# Nanobody substitutions against an HTH hxlR-type protein

The target is an HTH hxlR-type domain-containing protein from candidate division MSBL1.

Target sequence: MNEDKVVSAMDNLLCRKWTLRLLMNLQANSPRRFNEISNDLSGISSKTLSKRLKTLKAKSIIKRKSYSEIPPRVEYSLTEKGEKLIKSFDDVMKWAENWM

Starting nanobody, numbered sequentially: QVQLVESGGGSVQAGGSLRLSCAASGNTDSLKSYGWFRQAPGKEREGVAALSRVFLVPYYADSVKGRFTVSLDNAKNTVYLQMNSLKPEDTALYYCAAASKLSWRDLLKLELYDYWGQGTQVTVSA

This is the structural model for those sequences.
């Protein structure tokens, strides 16, 4: 039953505060570290950002990559699935630009 | 309609910091985004950083990511560019720009912007 999964993804992820802005940030500025995202999205708490990143990673919309450097570096970026998701908003945004 | 006035430019040694300000006046409620652009001698004007007023998402050129921060004080209609870890390659005339139409991608494209300031010079010595 994929319909329940689609509705759940909309309600619990895509329509939640910060999700679209987080995806926009990664589309525009990837790769990004946690603190860079936190600074870019002024007003987001660390708890909320962590939760959004966990959910997006669990849905394979973003990826987290850890580099074995000194000091260690952790970066976030969009997956192919995430790139296709954010691109699907192009038509919605063009509609909003013309009609809102 | 809209006027943009930049300030804060100057000379600094490599590794230093500067903060640019751009005060917007006139019909500022119509503005949807602010951008910072720069032009070095003999080069084309390029986008540096931008901020959507609607989505509150910053956009950065690869060359400045991690070093520059764009921010907005809506109450003062003033956009800022904090420039840290400056390099001689950052030497340029820096322009503030503003756009009245909504955009959510490509905020570093010159064609988006309707209003431009006169620019402020930033010089970074080795």
């Amino acid at each position: 039953m994929n319909e329940d999964k689609v509705v759940s993804a909309m309600d619990n992820l895509l329509c939640r505060k910060w999700t679209l802005r987080l995806l926009m940030n990664l589309q525009a500025n990837s790769p990004r570290r946690f603190n860079e995202i936190s600074n870019d999205l002024s007003g987001i708490s660390s708890k909320t950002l962590s939760k959004r990143l966990k959910t997006l990673k669990a849905k394979s919309i973003i990826k987290r990559k850890s580099y074995s450097e000194i000091p260690p570096r952790v970066e976030y970026s969009l997956t192919e699935k995430g790139e296709k998701l954010i691109k699907s908003f192009d038509d919605v945004m063009k509609w909003a630009e013309n009609w809102m | 309609q809209v006027q943009l006035v930049e300030s804060g430019g100057g000379s600094v040694q490599a590794g230093g910091s500067l903060r640019l300000s751009c005060a917007a006046s006139g019909n500022t409620d119509s503005l949807k985004s602010y951008g910072w652009f720069r032009q070095a001698p003999g080069k084309e004007r390029e986008g540096v950083a931008a901020l959507s007023r609607v989505f509150l998402v910053p956009y950065y050129a690869d060359s400045v990511k991690g070093r520059f921060t764009v921010s907005l004080d809506n109450a003062k209609n003033t956009v800022y560019l904090q420039m840290n870890s400056l390099k001689p390659e950052d030497t340029a005339l820096y322009y503030c720009a503003a756009a009245s139409k909504l955009s959510w991608r490509d905020l570093l494209k010159l064609e988006l912007y309707d209003y431009w300031g006169q620019g402020t010079q930033v010089t970074v010595s080795a």

All structures and binding effects here, however believable, are computed rather than measured.

## L56E, V57H, K101H and W104V

Together, L56E, V57H, K101H and W104V are predicted to impair binding severely, so the starting design remains the incumbent. There, the binder's Trp104 lies against target Met24, Ile86, Asp90 and Met93, and its Val57 against Arg21, Met24 and Asn25. The variant yields no reliable model, but a small valine probably cannot cover tryptophan's largely nonpolar footprint.

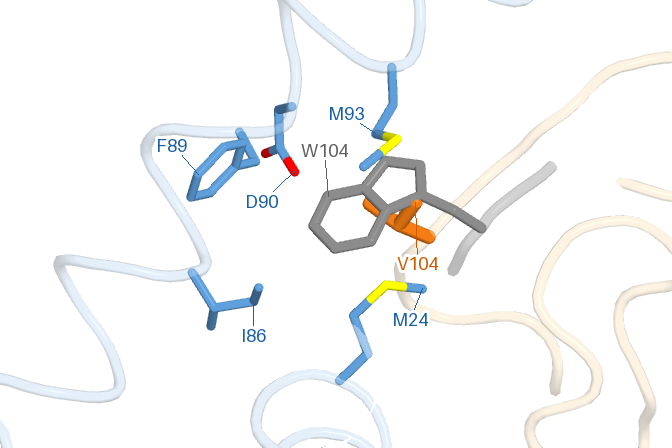
W104V beside target Met24, Ile86, Asp90 and Met93, with the old side chain gray, the new one orange and target residues blue. Dashes in these pictures mark polar contacts in a single prediction; the discussion ignores those that don't recur across predictions.

## F55W, P58N, Y59S and R105A

Predicted affinity falls steeply with F55W, P58N, Y59S and R105A. In the incumbent's CDR2 loop, Phe55 meets target Met24 and Met93, Pro58 meets Asp40, and Tyr59 meets Ala28. Its Arg105 forms a salt bridge with target Asp90, which alanine cannot do. The variant's placement is uncertain, and blame cannot be divided.

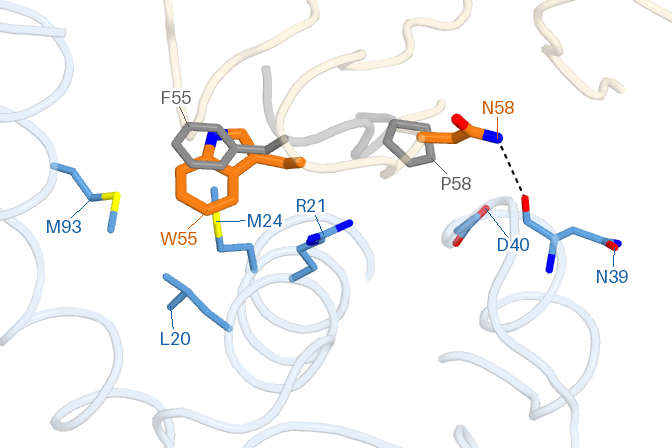
F55W and P58N near target Arg21, Met24, Asp40 and Met93.

## F55W, V57M, A99G and D106N

The variant with F55W, V57M, A99G and D106N ranks higher and becomes the incumbent. Binder Trp55 keeps target Met24 but loses phenylalanine's Met93 contact and backbone hydrogen bond to Arg21. Met57 likewise gives up Arg21 while holding Met24 and Asn25. CDR3 positions 99 and 106 make no lasting target contact before or after.

Elsewhere, binder Tyr60 gains target Arg32 and binder Arg105 gains Gln27, while binder Leu102 leaves Glu97. Larger nonpolar side chains may suit the surface around Met24, but these mixed changes do not clearly explain the gain.

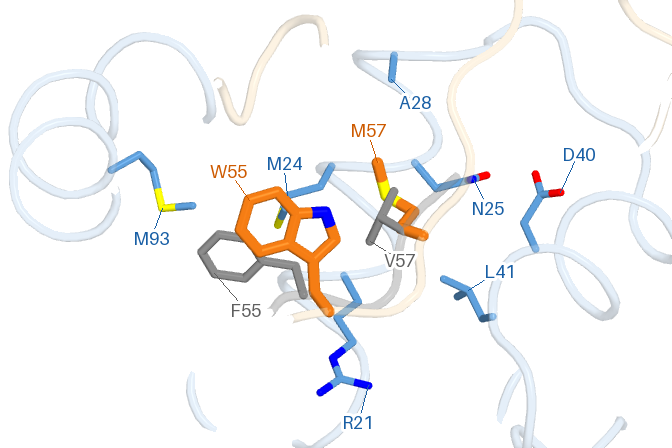
V57M and F55W near target Arg21, Met24, Asn25 and Met93.

## S33N and L110Q

S33N and L110Q are jointly predicted to be beneficial, and this variant takes over as incumbent. Neither position, in CDR1 and CDR3 respectively, touches the target consistently before or after. Yet binder Trp55 now rests against target Ala96 and Glu97 and hydrogen-bonds to the latter, as its ring NH allows. The substitutions may act indirectly by adjusting the loops, though their shares are unknown.

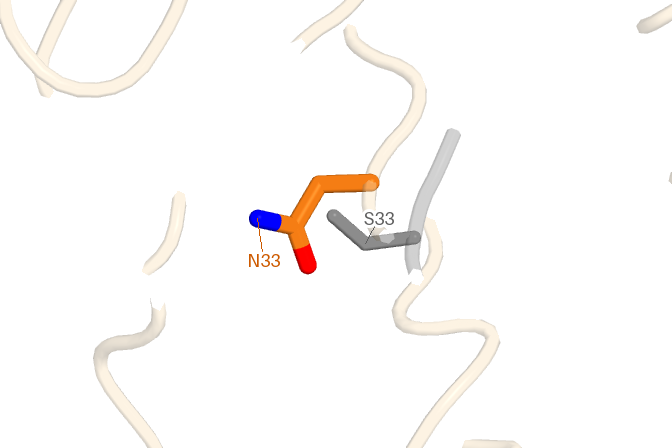
S33N, with no target residue close enough to draw.

## L56F and S103N

Combining L56F with S103N is predicted to be strongly deleterious. Binder Leu56 makes a backbone hydrogen bond to target Arg21, whereas Phe56 only grazes Arg21 and Asp40. Position 103 stays marginal to target Glu97. Binder Trp55 picks up a backbone bond to Arg21 but loses Ala96 and its Glu97 hydrogen bond, suggesting that CDR2 shifts.

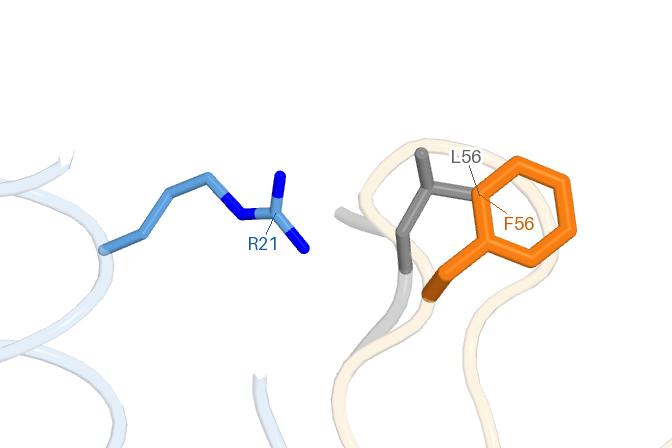
L56F beside target Arg21.

## L56D, M57V, L102N and R105Q

With L56D, M57V, L102N and R105Q, the design ranks far below the incumbent and has no dependable bound model. Binder Gln105 lacks the charge for the salt bridge to target Asp90. Val57 and Asn102 also offer less nonpolar surface where the incumbent meets target Met24 and Glu97, respectively. Any of these could contribute.

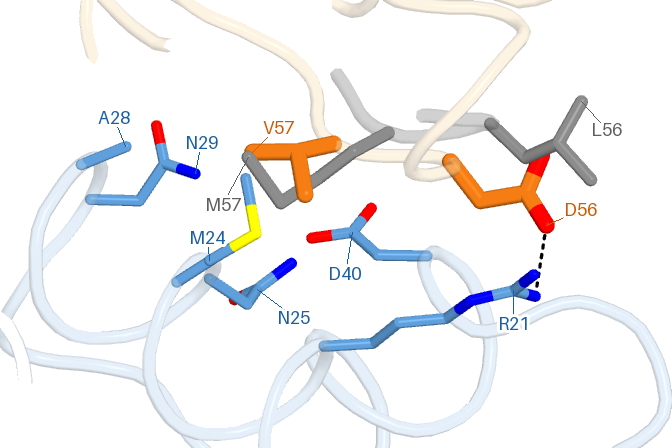
M57V and L56D near target Arg21, Met24 and Asn25.

## M57R, P58L, L102F and S103A

M57R, P58L, L102F and S103A are predicted to be very harmful as a set. No convincing complex emerges, so explanations are tentative. Binder Arg57 puts a charge where methionine lies against target Met24 and Asn25. Leu58 removes the proline ring that may steady the binder's backbone for its hydrogen bond to target Asn29.

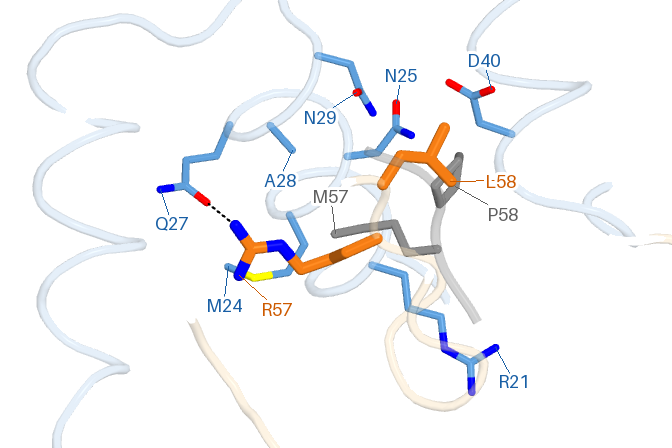
M57R and P58L near target Met24, Asn25, Asn29 and Asp40.

## P58G and W104R

P58G with W104R sharply lowers predicted affinity. The incumbent's Trp104 spans target Met24, Ile86, Asp90, Met93 and Glu97, hydrogen-bonding to Asp90 and, through backbone, to Glu97. Arginine might seem suited to those acids, but it lacks the broad ring for the nonpolar residues, while Gly58 may loosen CDR2. Without a trustworthy model, both ideas remain inferences.

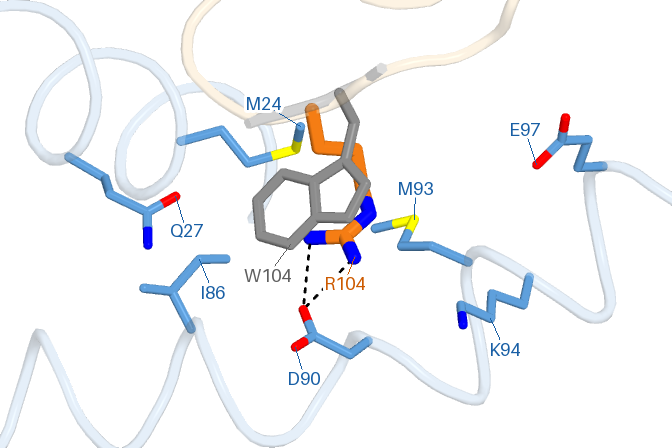
W104R among target Met24, Ile86, Asp90, Met93 and Glu97.

## L102Q, S103G, W104F and R105S

Rewriting CDR3 with L102Q, S103G, W104F and R105S is predicted to impair binding greatly. The variant cannot be placed with confidence. Binder Phe104 has no ring NH and Ser105 no positive charge, so both of the incumbent's polar links to target Asp90 are probably forfeited.

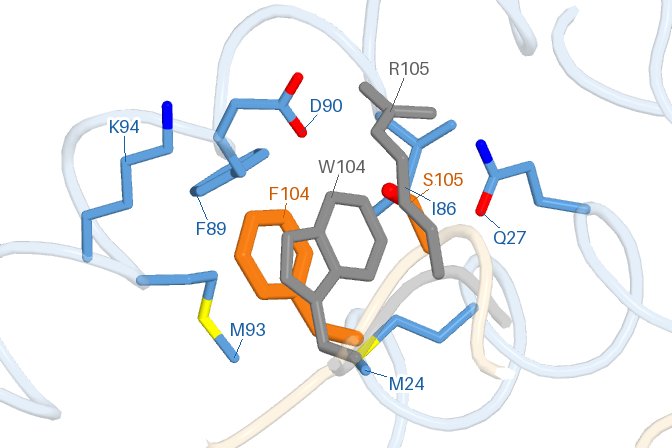
W104F and R105S near target Ile86, Asp90 and Met93.

## W55Y, L56E, M57T and L102R

A much lower rank follows W55Y, L56E, M57T and L102R, and the binding arrangement is unresolved. The incumbent's Trp55 reaches across target Met24, Met93, Ala96 and Glu97, which the smaller tyrosine may not manage. Binder Arg102 could in principle pair with Glu97, but any such benefit fails to rescue the combination.

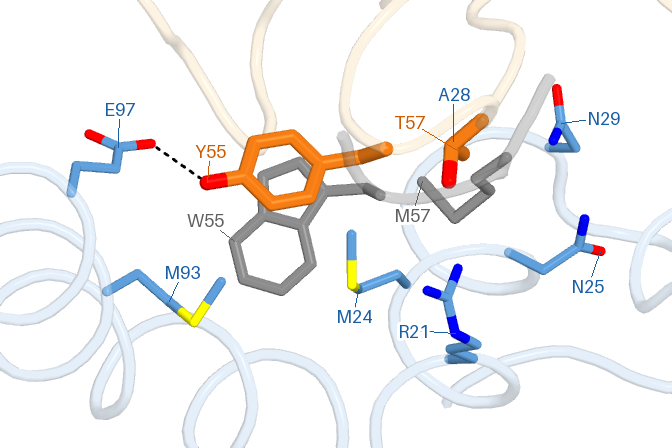
W55Y and M57T near target Met24, Asn25, Met93 and Glu97.

## W55Y, M57V, P58V and S103R

W55Y, M57V, P58V and S103R together are predicted to be highly deleterious. Binder Tyr55 keeps target Met24 and Met93 but not Ala96 or Glu97, and Val57 drops Asn25. Val58 preserves proline's contacts, while Arg103 only brushes target Glu97 and Asn98. The binder's framework residues Tyr60 and Lys65 also lose contacts with target Asn29, suggesting that the disturbance spreads beyond the loop.

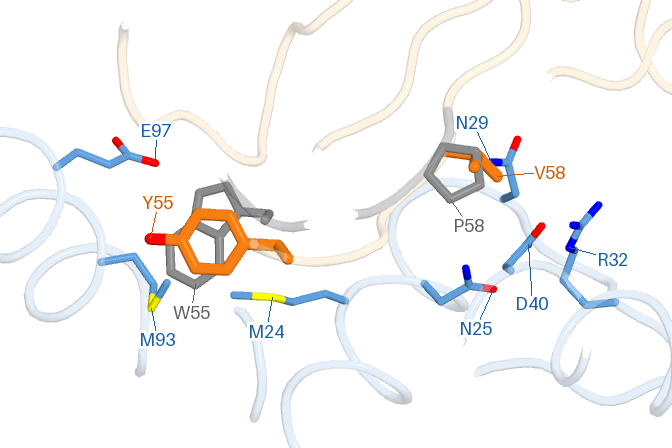
W55Y and P58V near target Met24, Asn29, Asp40 and Met93.

## L56V and R105Y

The pair L56V and R105Y ranks far lower, with no credible bound structure. Binder Tyr105 cannot form arginine's salt bridge to target Asp90. Val56 stays nonpolar, but branching close to the backbone could disturb its hydrogen bond to target Arg21.

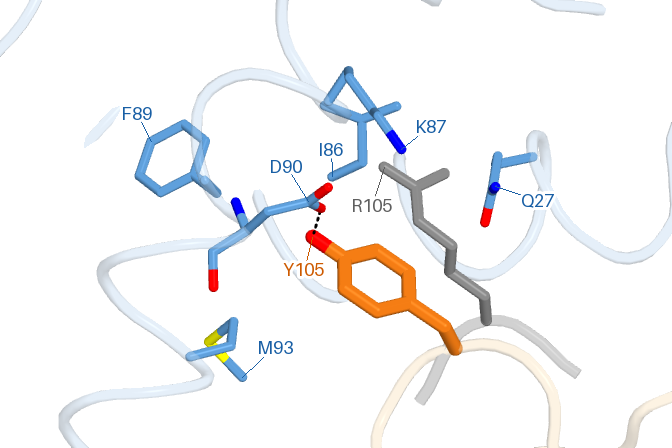
R105Y near target Gln27, Ile86 and Asp90.

## W55F, M57V, P58V and S103H

Predicted affinity drops heavily under W55F, M57V, P58V and S103H. The modelling settles on no clear arrangement. Binder Phe55 cannot donate tryptophan's hydrogen bond to target Glu97, and Val57 offers less reach beside target Met24 and Asn25, so a poorer CDR2 fit is plausible.

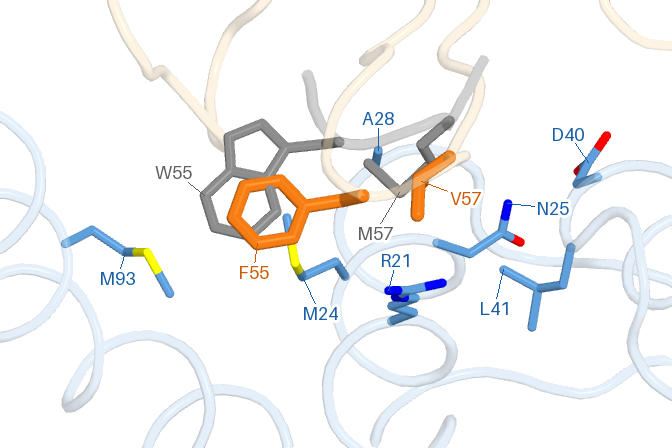
W55F and M57V near target Met24, Asn25 and Met93.

## L56N and W104F

L56N plus W104F is predicted to do substantial harm. Binder Phe104 retains target Met24, Met93 and Glu97 but loses Ile86 and Asp90, consistent with a smaller ring lacking a hydrogen-bond donor. Asn56 loses the backbone bond to target Arg21. Binder Trp55 gains such a bond while leaving Ala96 and Glu97, much as in the L56F variant.

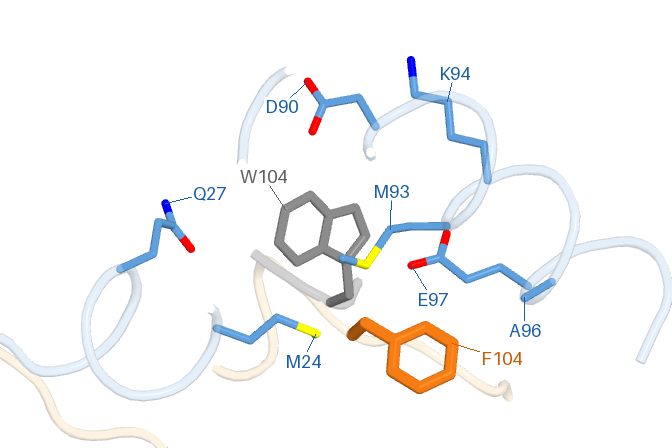
W104F among target Met24, Asp90, Met93 and Glu97.

## P58K and Y59K

Introducing P58K and Y59K is predicted to impair binding markedly. Local contacts survive: binder Lys58 keeps target Asn29 and Asp40, and Lys59 even adds a hydrogen bond to the backbone of Ala28. Farther off, binder Trp55 loses target Ala96, and binder Trp104 loses its packing against Asp90 and backbone bond to Glu97. Those distant losses may outweigh the local gain.

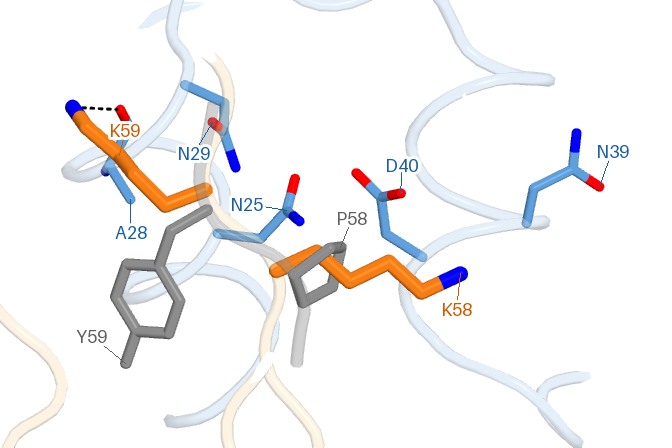
P58K and Y59K near target Ala28, Asn29 and Asp40.

## L56I, Y59N, L102M and S103A

The variant carrying L56I, Y59N, L102M and S103A ranks much lower. Binder Ile56 loses the backbone bond to target Arg21, and Asn59 only skims Ala28, where tyrosine rests firmly. Met102 keeps target Glu97, while Ala103 has no lasting contact. Binder Trp104 trades its packing against Ile86 and Asp90 for Gln27, suggesting a displaced ring.

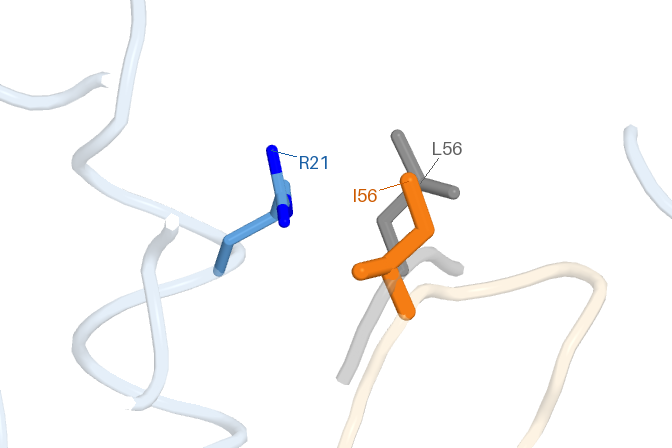
L56I beside target Arg21.

## W55Y, M57V, P58V and S103G

W55Y, M57V, P58V and S103G bring a large fall in predicted affinity and leave the complex ill-defined. The same CDR2 trio fares poorly with either arginine or glycine at binder position 103. This points tentatively to the trio, perhaps through lost contact with target Ala96, Glu97 and Asn25.

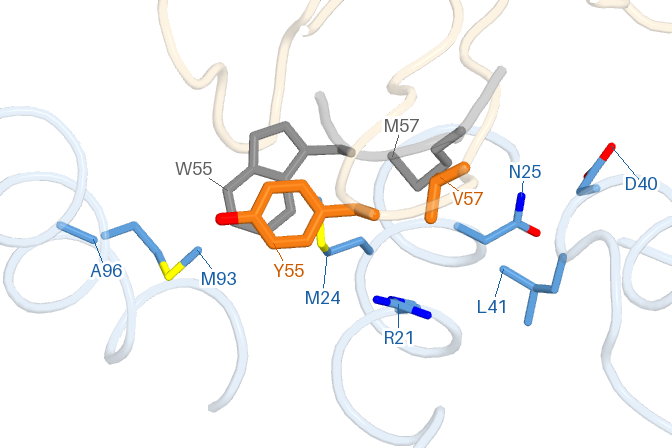
W55Y and M57V near target Met24, Asn25, Met93 and Ala96.

## W55F and M57V

Restoring two starting residues through W55F and M57V is predicted to be strongly deleterious. Binder Phe55 regains the backbone bond to target Arg21 and keeps Met24 and Met93, but loses Ala96 and Glu97. Val57 matches methionine's partners. Binder Tyr60 also loses target Arg32, and binder Lys65 its bond to the backbone of Ser30. This comparison supports Trp55 and Met57 as a pair, without separating them.

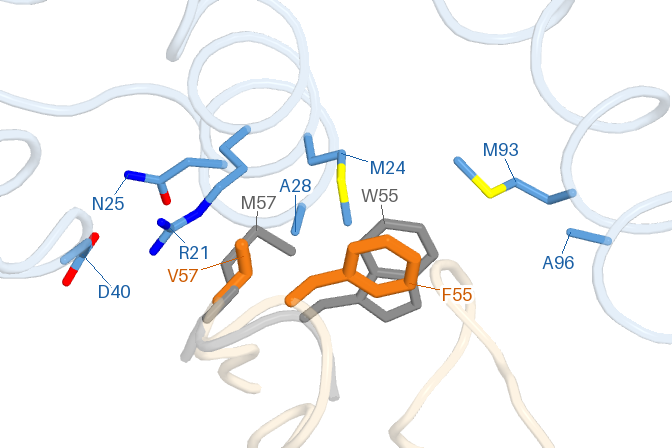
W55F and M57V near target Arg21, Met24, Met93 and Ala96.

## What the predictions favor

The best design carries S33N, F55W, V57M, A99G, D106N and L110Q. It ranks far above the start, with moderate confidence in its modelled interface.

Final sequence: QVQLVESGGGSVQAGGSLRLSCAASGNTDSLKNYGWFRQAPGKEREGVAALSRVWLMPYYADSVKGRFTVSLDNAKNTVYLQMNSLKPEDTALYYCAAGSKLSWRNLLKQELYDYWGQGTQVTVSA

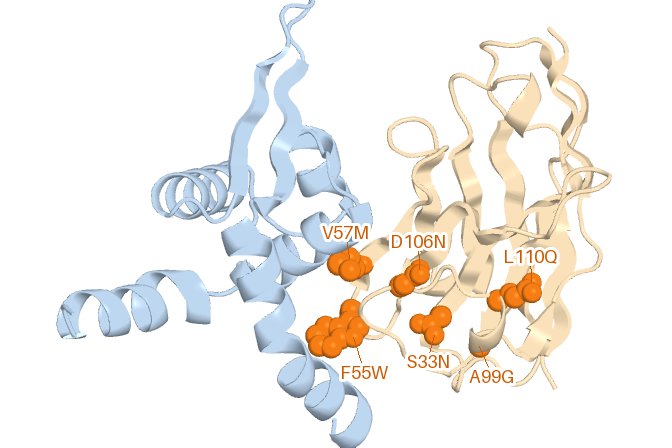
The final complex, with the target pale blue, the binder pale orange and side chains that differ from the start as orange spheres.

The predictions favor two binder tryptophans on the helical surface around target Met24 and Met93, each combining a broad ring with a hydrogen bond to an acid. Trp55 reaches Ala96 and Glu97, while Trp104 reaches Ile86 and Asp90. Beside them, the binder's flexible, nonpolar Met57 covers Met24 and Asn25, Leu102 rests on Glu97, and positively charged Arg105 pairs with Asp90.

They also favor keeping binder Leu56, Pro58 and Tyr59, which meet target Arg21, Asn29 and Ala28 respectively, with framework Tyr60 and Lys65 holding the stretch from Asn29 to Arg32. Binder Asn33 and Gln110 appear helpful together from outside the interface.

Although the substitutions are only ever tested in groups, the predictions argue against smaller rings at binder positions 55 and 104, removing the charge at 105, and replacing Leu56 or Pro58, even when a new side chain looks well matched to a nearby target residue.